Designing a minibinder against a Hansschlegelia acyltransferase

The target is an acyltransferase from Hansschlegelia, or possibly one domain of it. Its site consists of an exposed strand edge and the neighbouring strands and loops.

Target sequence: MTDEPFDETDPRNNRVTYAGDRTDMPSVLAIGGDGNRVDLGSGGKLAGLQITVKGSRNRLTIGDGCILNGRIVIKGNGRTVRIGARTTFQHVTLYSVEGCDVTIGEDCMFSKRIEIRTSDSHSIIDRTTGLRLNRPGSVTIGDHVWIGLDAVVSKGVRIPEHSIVGAKSFVNKSFYEPYVLIAGVPAAIIRRNVDWDRRLLPFEAAPALREA

Starting binder, 69 residues: MDGKFKNSIIFHPNFDESLSDEEDLERLVRRAEEAARAQGYDIDSEDFKASNYVAVEDEDGEFTVRRIN

Computed backbone of the complex, before any changes:
Amino acid sequence: MTDEPFDETDPRNNRVTYAGDRTDMPSVLAIGGDGNRVDLGSGGKLAGLQITVKGSRNRLTIGDGCILNGRIVIKGNGRTVRIGARTTFQHVTLYSVEGCDVTIGEDCMFSKRIEIRTSDSHSIIDRTTGLRLNRPGSVTIGDHVWIGLDAVVSKGVRIPEHSIVGAKSFVNKSFYEPYVLIAGVPAAIIRRNVDWDRRLLPFEAAPALREA
Amino acid sequence: MDGKFKNSIIFHPNFDESLSDEEDLERLVRRAEEAARAQGYDIDSEDFKASNYVAVEDEDGEFTVRRIN
């Protein structure tokens, strides 16, 4: 029973697929609107994840082997959220709103109390023109990115592959150079030519042991 | 999330924008549990697995729970 593929479509054409153990599915997945699609990878653990989809024709794709805790909120129409295989969240709140997308690569490691958002969710108004200043923007995070505790990733930013975002950083602009440490409020590159490893390697270990 | 409808899918909910996302999801899960009980599902059984069911809320706010295979 719990090992059977999950593939359900409602009368409004919202569809959810999952081919793994159903006890590893999100703790709750609420889908409103029409034509939304949620494709969940197998081999991971999503039971600590809550998902809300508000609106229509949105797509959420979670790759295989993901261990995700926190909350994903998709609000609006035509949004795409993709999380690559083997990515882990200790606890992340992710907002994809205002016609923007979120892409997170494979093998990322995100810590706790992280917030990722495509919008400020309110308006900053120029008093002279009456026009709104704070445009929303998609967020793109590459493969093998480590994001430390309490970091905030703001609207419209790109974080390159093989980078590290230091704890408590506020990332409010795009970075394109991979293999960097990005940190601060606001965040900046503070070290180049670095990478990271999920393993706690011996401090004096030779590079060849790390690469094996 | 306290409740019997852990690992559940809720289609077409009427979201309550006056609540936080977490509070609203808790409300929706509670409504699904109430509906399942009213429909005669034994959700307190050791054999009950919410992942075998989906909940649907109609435009009048009535929840219907159905078994999936």
């Amino acid at each position: 029973m719990t090992d059977e593929p999950f593939d359900e479509t409602d009368p409004r054409n919202n569809r959810v697929t999952y081919a793994g153990d159903r006890t590893d599915m999100p703790s709750v997945l609420a889908i409103g609107g029409d034509g939304n699609r949620v494709d969940l990878g197998s081999g991971g653990k999503l039971a600590g994840l809550q998902i809300t989809v508000k609106g229509s024709r949105n797509r959420l794709t979670i790759g295989d082997g993901c261990i995700l805790n926190g909350r994903i909120v998709i609000k609006g129409n035509g949004r795409t959220v993709r999380i690559g295989a083997r990515t882990t969240f200790q606890h992340v709140t992710l907002y994809s709103v205002e016609g923007c997308d979120v892409t997170i690569g494979e093998d990322c490691m995100f810590s706790k109390r992280i917030e990722i958002r495509t919008s400020d969710s309110h308006s900053i108004i120029d008093r002279t023109t009456g026009l709104r200043l704070n445009r929303p923007g998609s967020v793109t995070i590459g493969d093998h990115v480590w994001i430390g505790l309490d970091a905030v990733v703001s609207k419209g930013v790109r974080i390159p592959e093989h980078s590290i975002v230091g704890a408590k950083s506020f990332v409010n602009k795009s970075f394109y150079e991979p293999y960097v440490l990005i940190a601060g409020v606001p965040a900046a590159i503070i070290r180049r030519n670095v990478d990271w490893d999920r393993r706690l390697l011996p401090f004096e270990a030779a590079p060849a042991l790390r690469e094996a | 999330m306290d409740g019997k409808f852990k690992n559940s899918i809720i289609f077409h909910p009427n979201f309550d924008e006056s609540l936080s996302d977490e509070e609203d999801l808790e409300r929706l899960v509670r409504r699904a549990e109430e509906a399942a009980r009213a429909q005669g599902y034994d959700i307190d059984s050791e054999d009950f697995k919410a992942s075998n069911y989906v909940a649907v809320e109609d435009e009048d706010g009535e929840f219907t729970v159905r078994r999936i295979n």

The binder's first strand pairs with target S27, L29 and I31 through backbone hydrogen bonds, and its first helix lies near target K54 and R71. All structures and binding outcomes here are predicted, not measured. Each variant carries replacements in the binder and is compared with the template, the best design so far.

1. The predicted binding call for L25E+I68E is a loss. In the first helix, E25 keeps leucine's contacts with target V28 and Q50 and pairs with target R71, but binder E22 loses that same partner. Loop residue 68 trades contact with target F6 and E8 for a backbone hydrogen bond to target R22, and its new acid sits near E8. Repulsion may contribute.

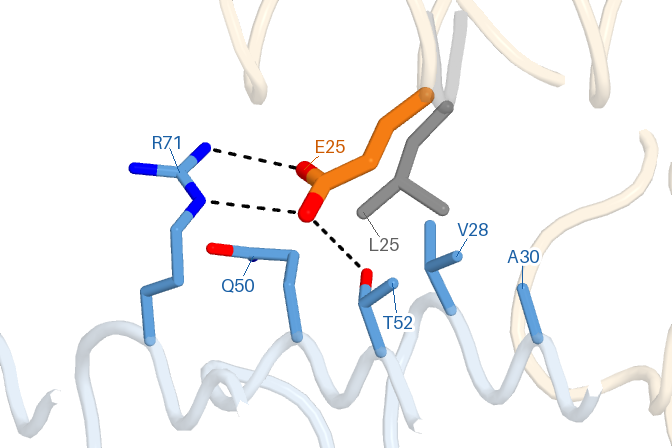
L25E beside target V28, Q50 and R71, with the old side chain gray, the new one orange and target residues blue. In every panel, a dashed line is a polar contact in that particular model; the text goes by what most predictions agree on, which may be fewer bonds.

2. Predicted binding by N7G+A50S surpasses that of the template. In the first strand, G7 gives up asparagine's contacts with target T23, M25 and P26 but keeps the backbone bond to target S27. Position 50, in the second helix, has no lasting contact before or after. Binder I10 now reaches target V28, and binder D21 pairs with target K75, so the binder may settle differently. Both replacements enter the template.

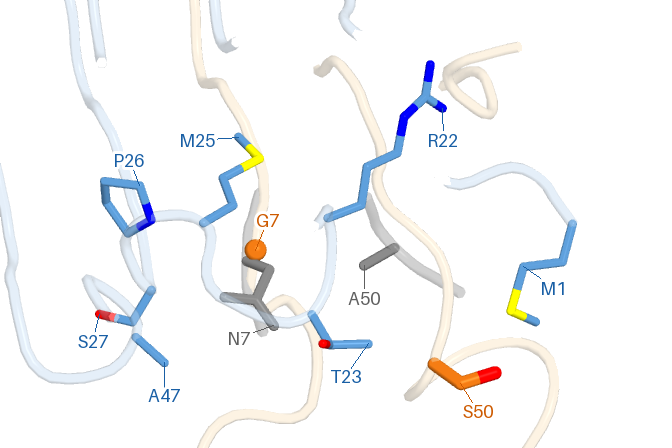
N7G+A50S with target T23, M25, P26 and S27.

3. K6I+I9L is predicted to associate far less readily than the template. Loop residue 6 loses only a glancing contact with target S27. In the strand, I9 nestles against target F6, E8, V16 and M25, whereas L9 merely grazes target L29 and I31. Isoleucine's branching near the backbone favors strands and may fit this patch better, though K6I could share the blame.

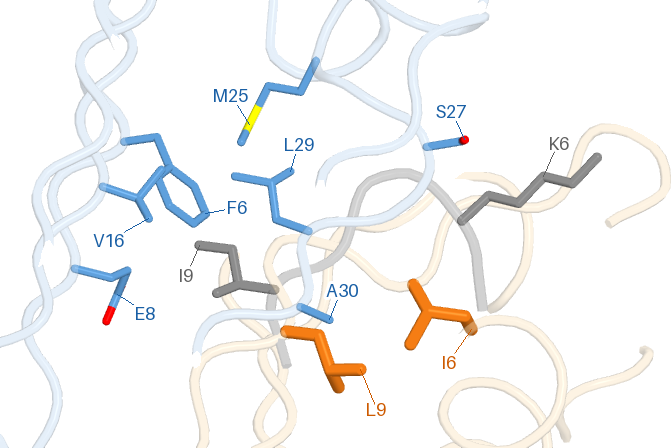
K6I+I9L with target F6, E8, V16, M25 and S27.

4. The predicted affinity of R66K+N69D is maintained, and the template stays. In the third strand, K66 loses arginine's salt bridge to target E8. At the chain's end, D69 only brushes target R22, where N69 makes a backbone hydrogen bond. Both interactions appear dispensable.

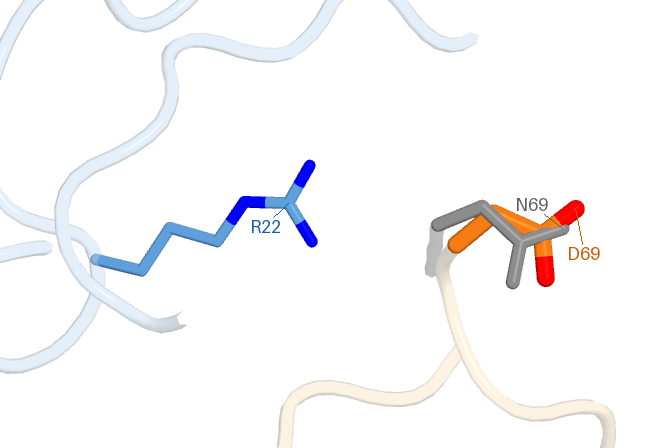
N69D beside target R22.

5. It would seem that S8I+H12A leaves predicted affinity higher. I8 keeps serine's backbone bonds to target S27 and L29 and adds nonpolar contact with target V28. Just past the strand, A12 sheds histidine's hydrogen bonds to target D10 and R12 but retains the backbone bond to target I31. A strand-favoring residue covering valine is a plausible benefit, although neither replacement is tested alone. Both join the template.

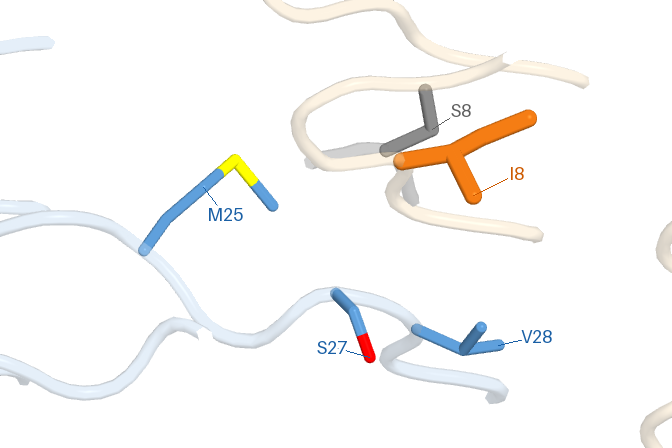
S8I with target M25, S27 and V28.

6. The modelled interface after I8V+L28Y is plausibly less stable. V8 preserves isoleucine's backbone bonds and contact with target V28. In the first helix, Y28 rests against target A30, which leucine scarcely reaches, while binder F15 loses target A30 and T52. The larger ring may crowd F15, or valine may cover its partner less well.

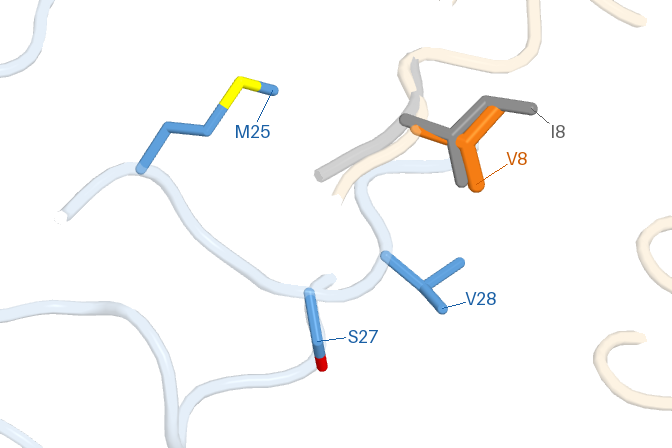
I8V with target M25, S27 and V28.

7. The predicted call for I9E+I10L is a large loss. E9 still touches target V16 and M25, but leaves target F6 and E8 for a hydrogen bond to target Y18 and a salt bridge to target R22. L10 keeps the backbone bonds to target L29 and I31 and the contact with target A30. Placing charge in a largely nonpolar patch may cost more than the new bonds repay, and leucine may suit the strand less well.

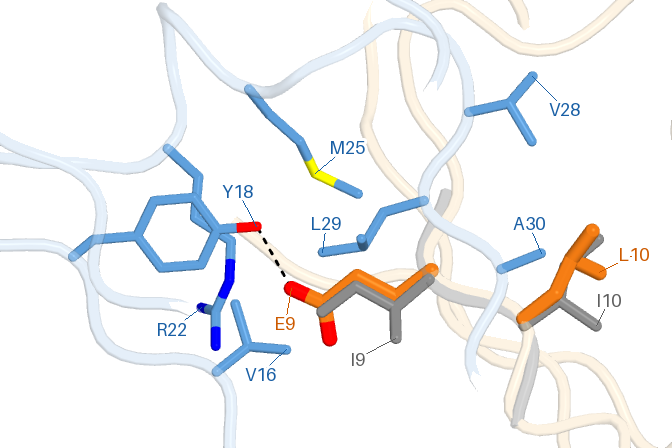
I9E+I10L with target V16, Y18, R22, M25, L29 and A30.

8. Predicted binding by A12P+N52T resembles that of the template, which stays. Proline has no amide hydrogen to donate, and P12 replaces the backbone bond to target I31 with a simple contact. Loop residue T52 keeps asparagine's contact with target M25 and adds target R22. The changes may offset one another.

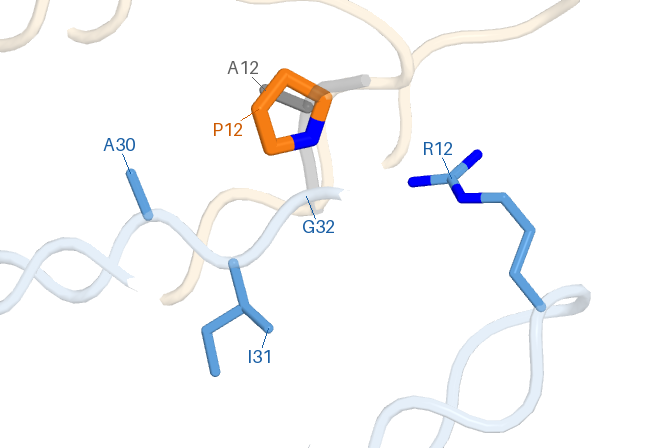
A12P with target R12, A30, I31 and G32.

9. F15I+R66Y is expected to associate far less readily than the template. In the loop after the first strand, F15 spreads across target A30, I31, G32, T52 and K54, while I15 reaches only K54. Y66 loses the salt bridge to target E8, a loss tolerated in variant 4. Isoleucine may sit awkwardly in this loop, but lost contacts alone need not explain the drop, and tyrosine may contribute.

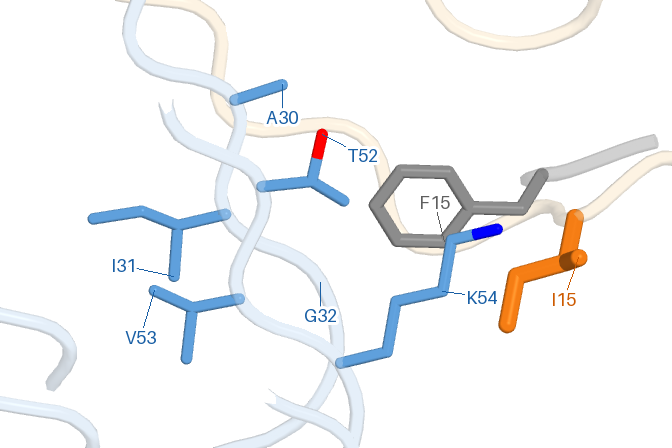
F15I with target A30, I31, G32, T52 and K54.

10. The predicted affinity of F15M+N52E decreases. M15 touches the same target residues as phenylalanine, while E52 leaves target M25 for target T2. Binder I9 and F11 also lose contact with target E8 and T9, respectively. These small rearrangements do not reveal which replacement is responsible.

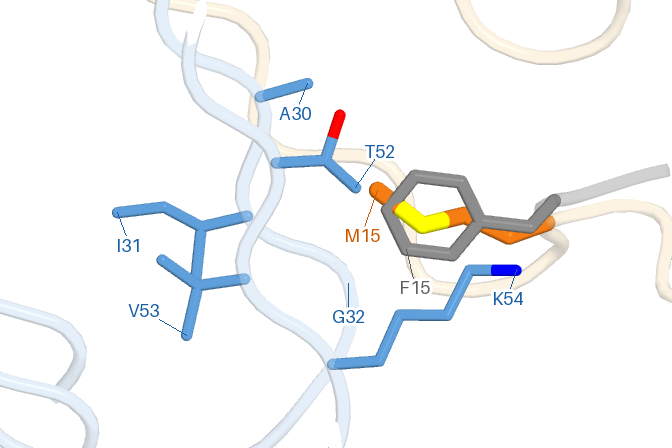
F15M with target A30, I31, G32, T52 and K54.

11. It would seem that P13D+F15D leaves predicted affinity where it was, so the template stays. Loop residue D13 keeps proline's contact with target R12 and adds a salt bridge to it, while D15 makes no lasting contact. Binder D24 replaces binder E17 and D21 as the partner of target K54. The new pairings may compensate, and the ring at 15 is evidently not indispensable.

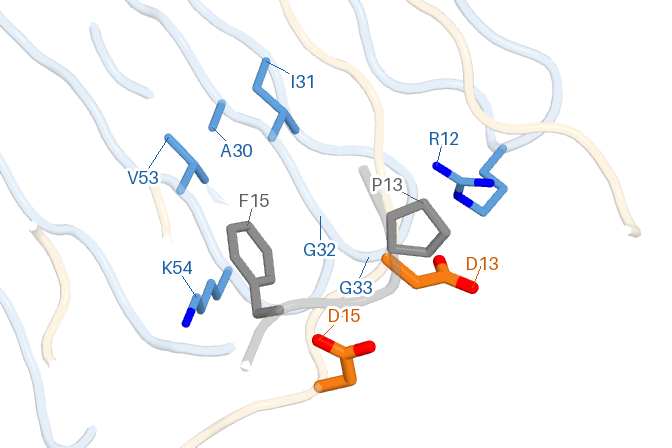
P13D+F15D with target R12, A30, G32 and K54.

12. The modelled interface after I8G+D24H is plausibly less stable. G8 loses contact with target V28 and the backbone bond to target S27, which binder G7 picks up. Helix position 24 only skims target K54 as either residue. Consecutive glycines probably loosen the strand, fitting the idea that position 8 benefits from a sizeable nonpolar side chain.

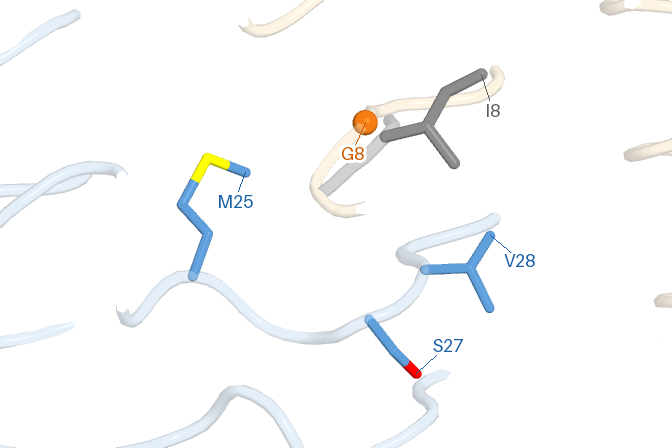
I8G with target M25, S27 and V28.

13. The predicted call for I10L+A12F is a large loss. L10 only grazes target L29, losing the backbone bonds to target L29 and I31 and the contact with target A30. F12 touches target D10 but gives up its own backbone bond to I31. Since L10 keeps its bonds in variant 7, the bulky ring may help disrupt the pairing, although both variants containing I10L fare poorly.

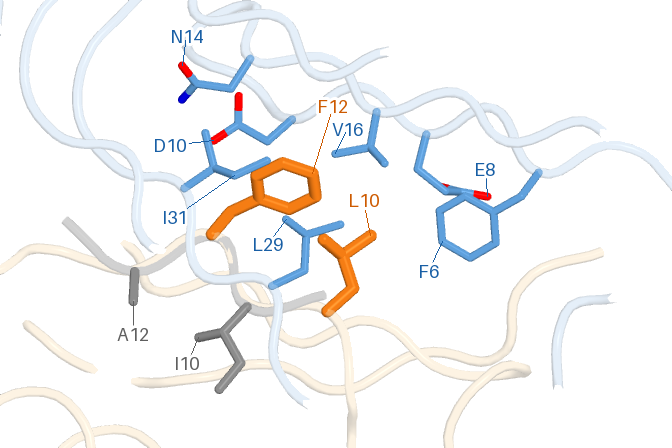
I10L+A12F with target D10, N14, L29 and I31.

14. Predicted binding by I10M+V54H resembles that of the template, which stays. M10 preserves isoleucine's backbone bonds and contact with target A30. In the second strand, H54 keeps valine's contact with target E8 and adds a hydrogen bond to it. Position 10 apparently accepts an unbranched nonpolar side chain.

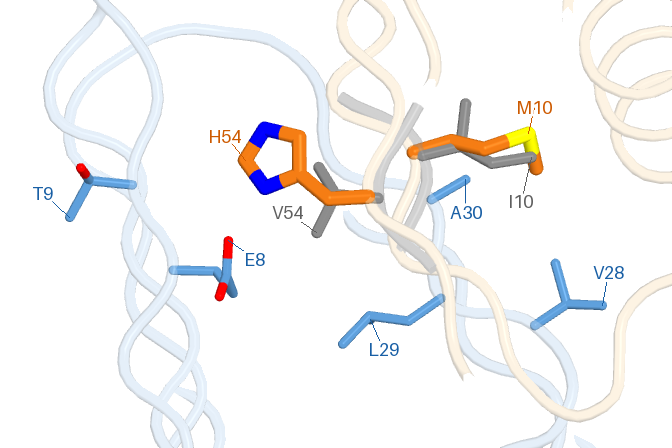
I10M+V54H with target E8, L29 and A30.

15. F11E+E62R is predicted to associate far less readily than the template. At the end of the first strand, F11 lies across target E8, T9, D10, N14, V16 and I31. E11 touches target R12 and hydrogen-bonds to N14, but brings negative charge close to D10. Position 62, in the third strand, has no lasting contact either way, so the lost ring and charge repulsion are the likelier causes.

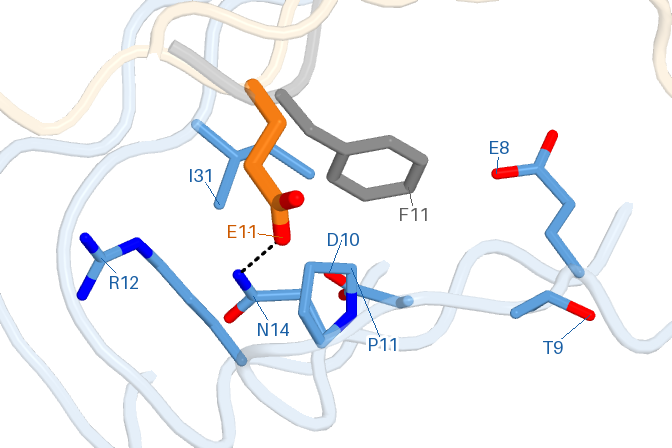
F11E with target E8, T9, D10, R12, N14 and I31.

16. The predicted affinity of I10Y+P13D is maintained, and the template stays, but the binder shifts position. Y10 abandons the backbone bonds to target L29 and I31 and touches target D10, N14 and I31, where F11 sits in the template. D13 moves from target R12 to target G32 and G33. Binder G7 takes over the backbone bonds of I8, suggesting that the strand slips by one residue and tyrosine fills the aromatic site.

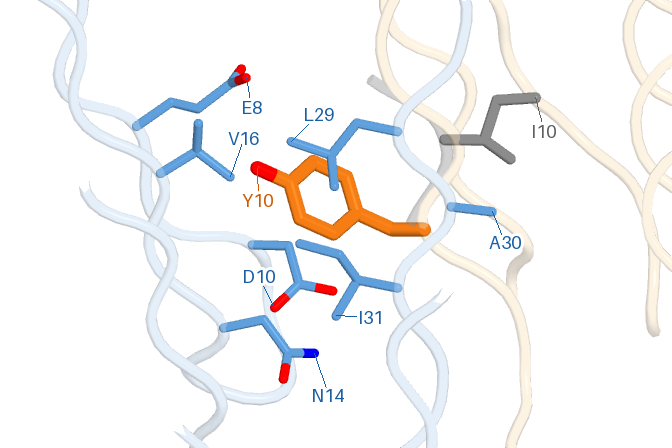
I10Y with target D10, N14, V16, L29 and I31.

The best design overall is variant 5, carrying N7G+S8I+H12A+A50S. Its modelled interface is confident, and its predicted binding is far better than that of the start.

Final binder: MDGKFKGIIIFAPNFDESLSDEEDLERLVRRAEEAARAQGYDIDSEDFKSSNYVAVEDEDGEFTVRRIN

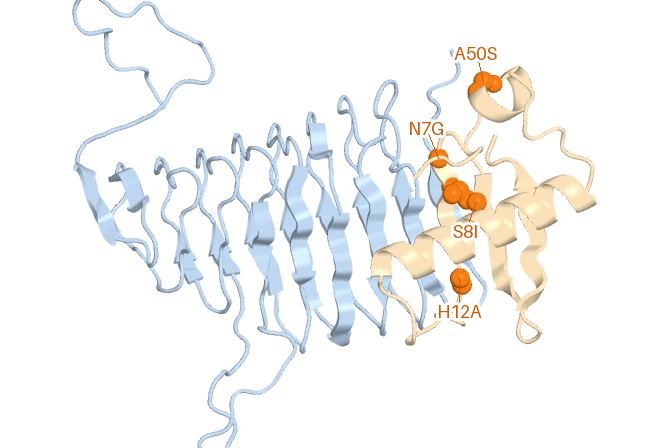
The final complex, with the target pale blue, the binder pale orange and side chains that differ from the start as orange spheres.

The predictions favor a binder strand that pairs with target S27, L29 and I31 and presents nonpolar side chains along it. Binder position 8 favors isoleucine against target V28, and position 9 favors isoleucine against target F6, V16 and M25. Position 10 accepts isoleucine or methionine over target A30, while position 11 favors an aromatic ring near target N14, V16 and I31. Small residues at 7 and 12 suit the strand's ends. Binder F15 and the helix acids facing target K54, R71 and K75 support the interface but seem more negotiable.

The predictions caution against acids at binder positions 9, 11 and 68, leucine at 9 or 10, glycine at 8, phenylalanine at 12 and isoleucine at 15, though each is tested only alongside another replacement. For this target, they favor a well-paired strand with closely fitting side chains over extra polar bonds at the edges.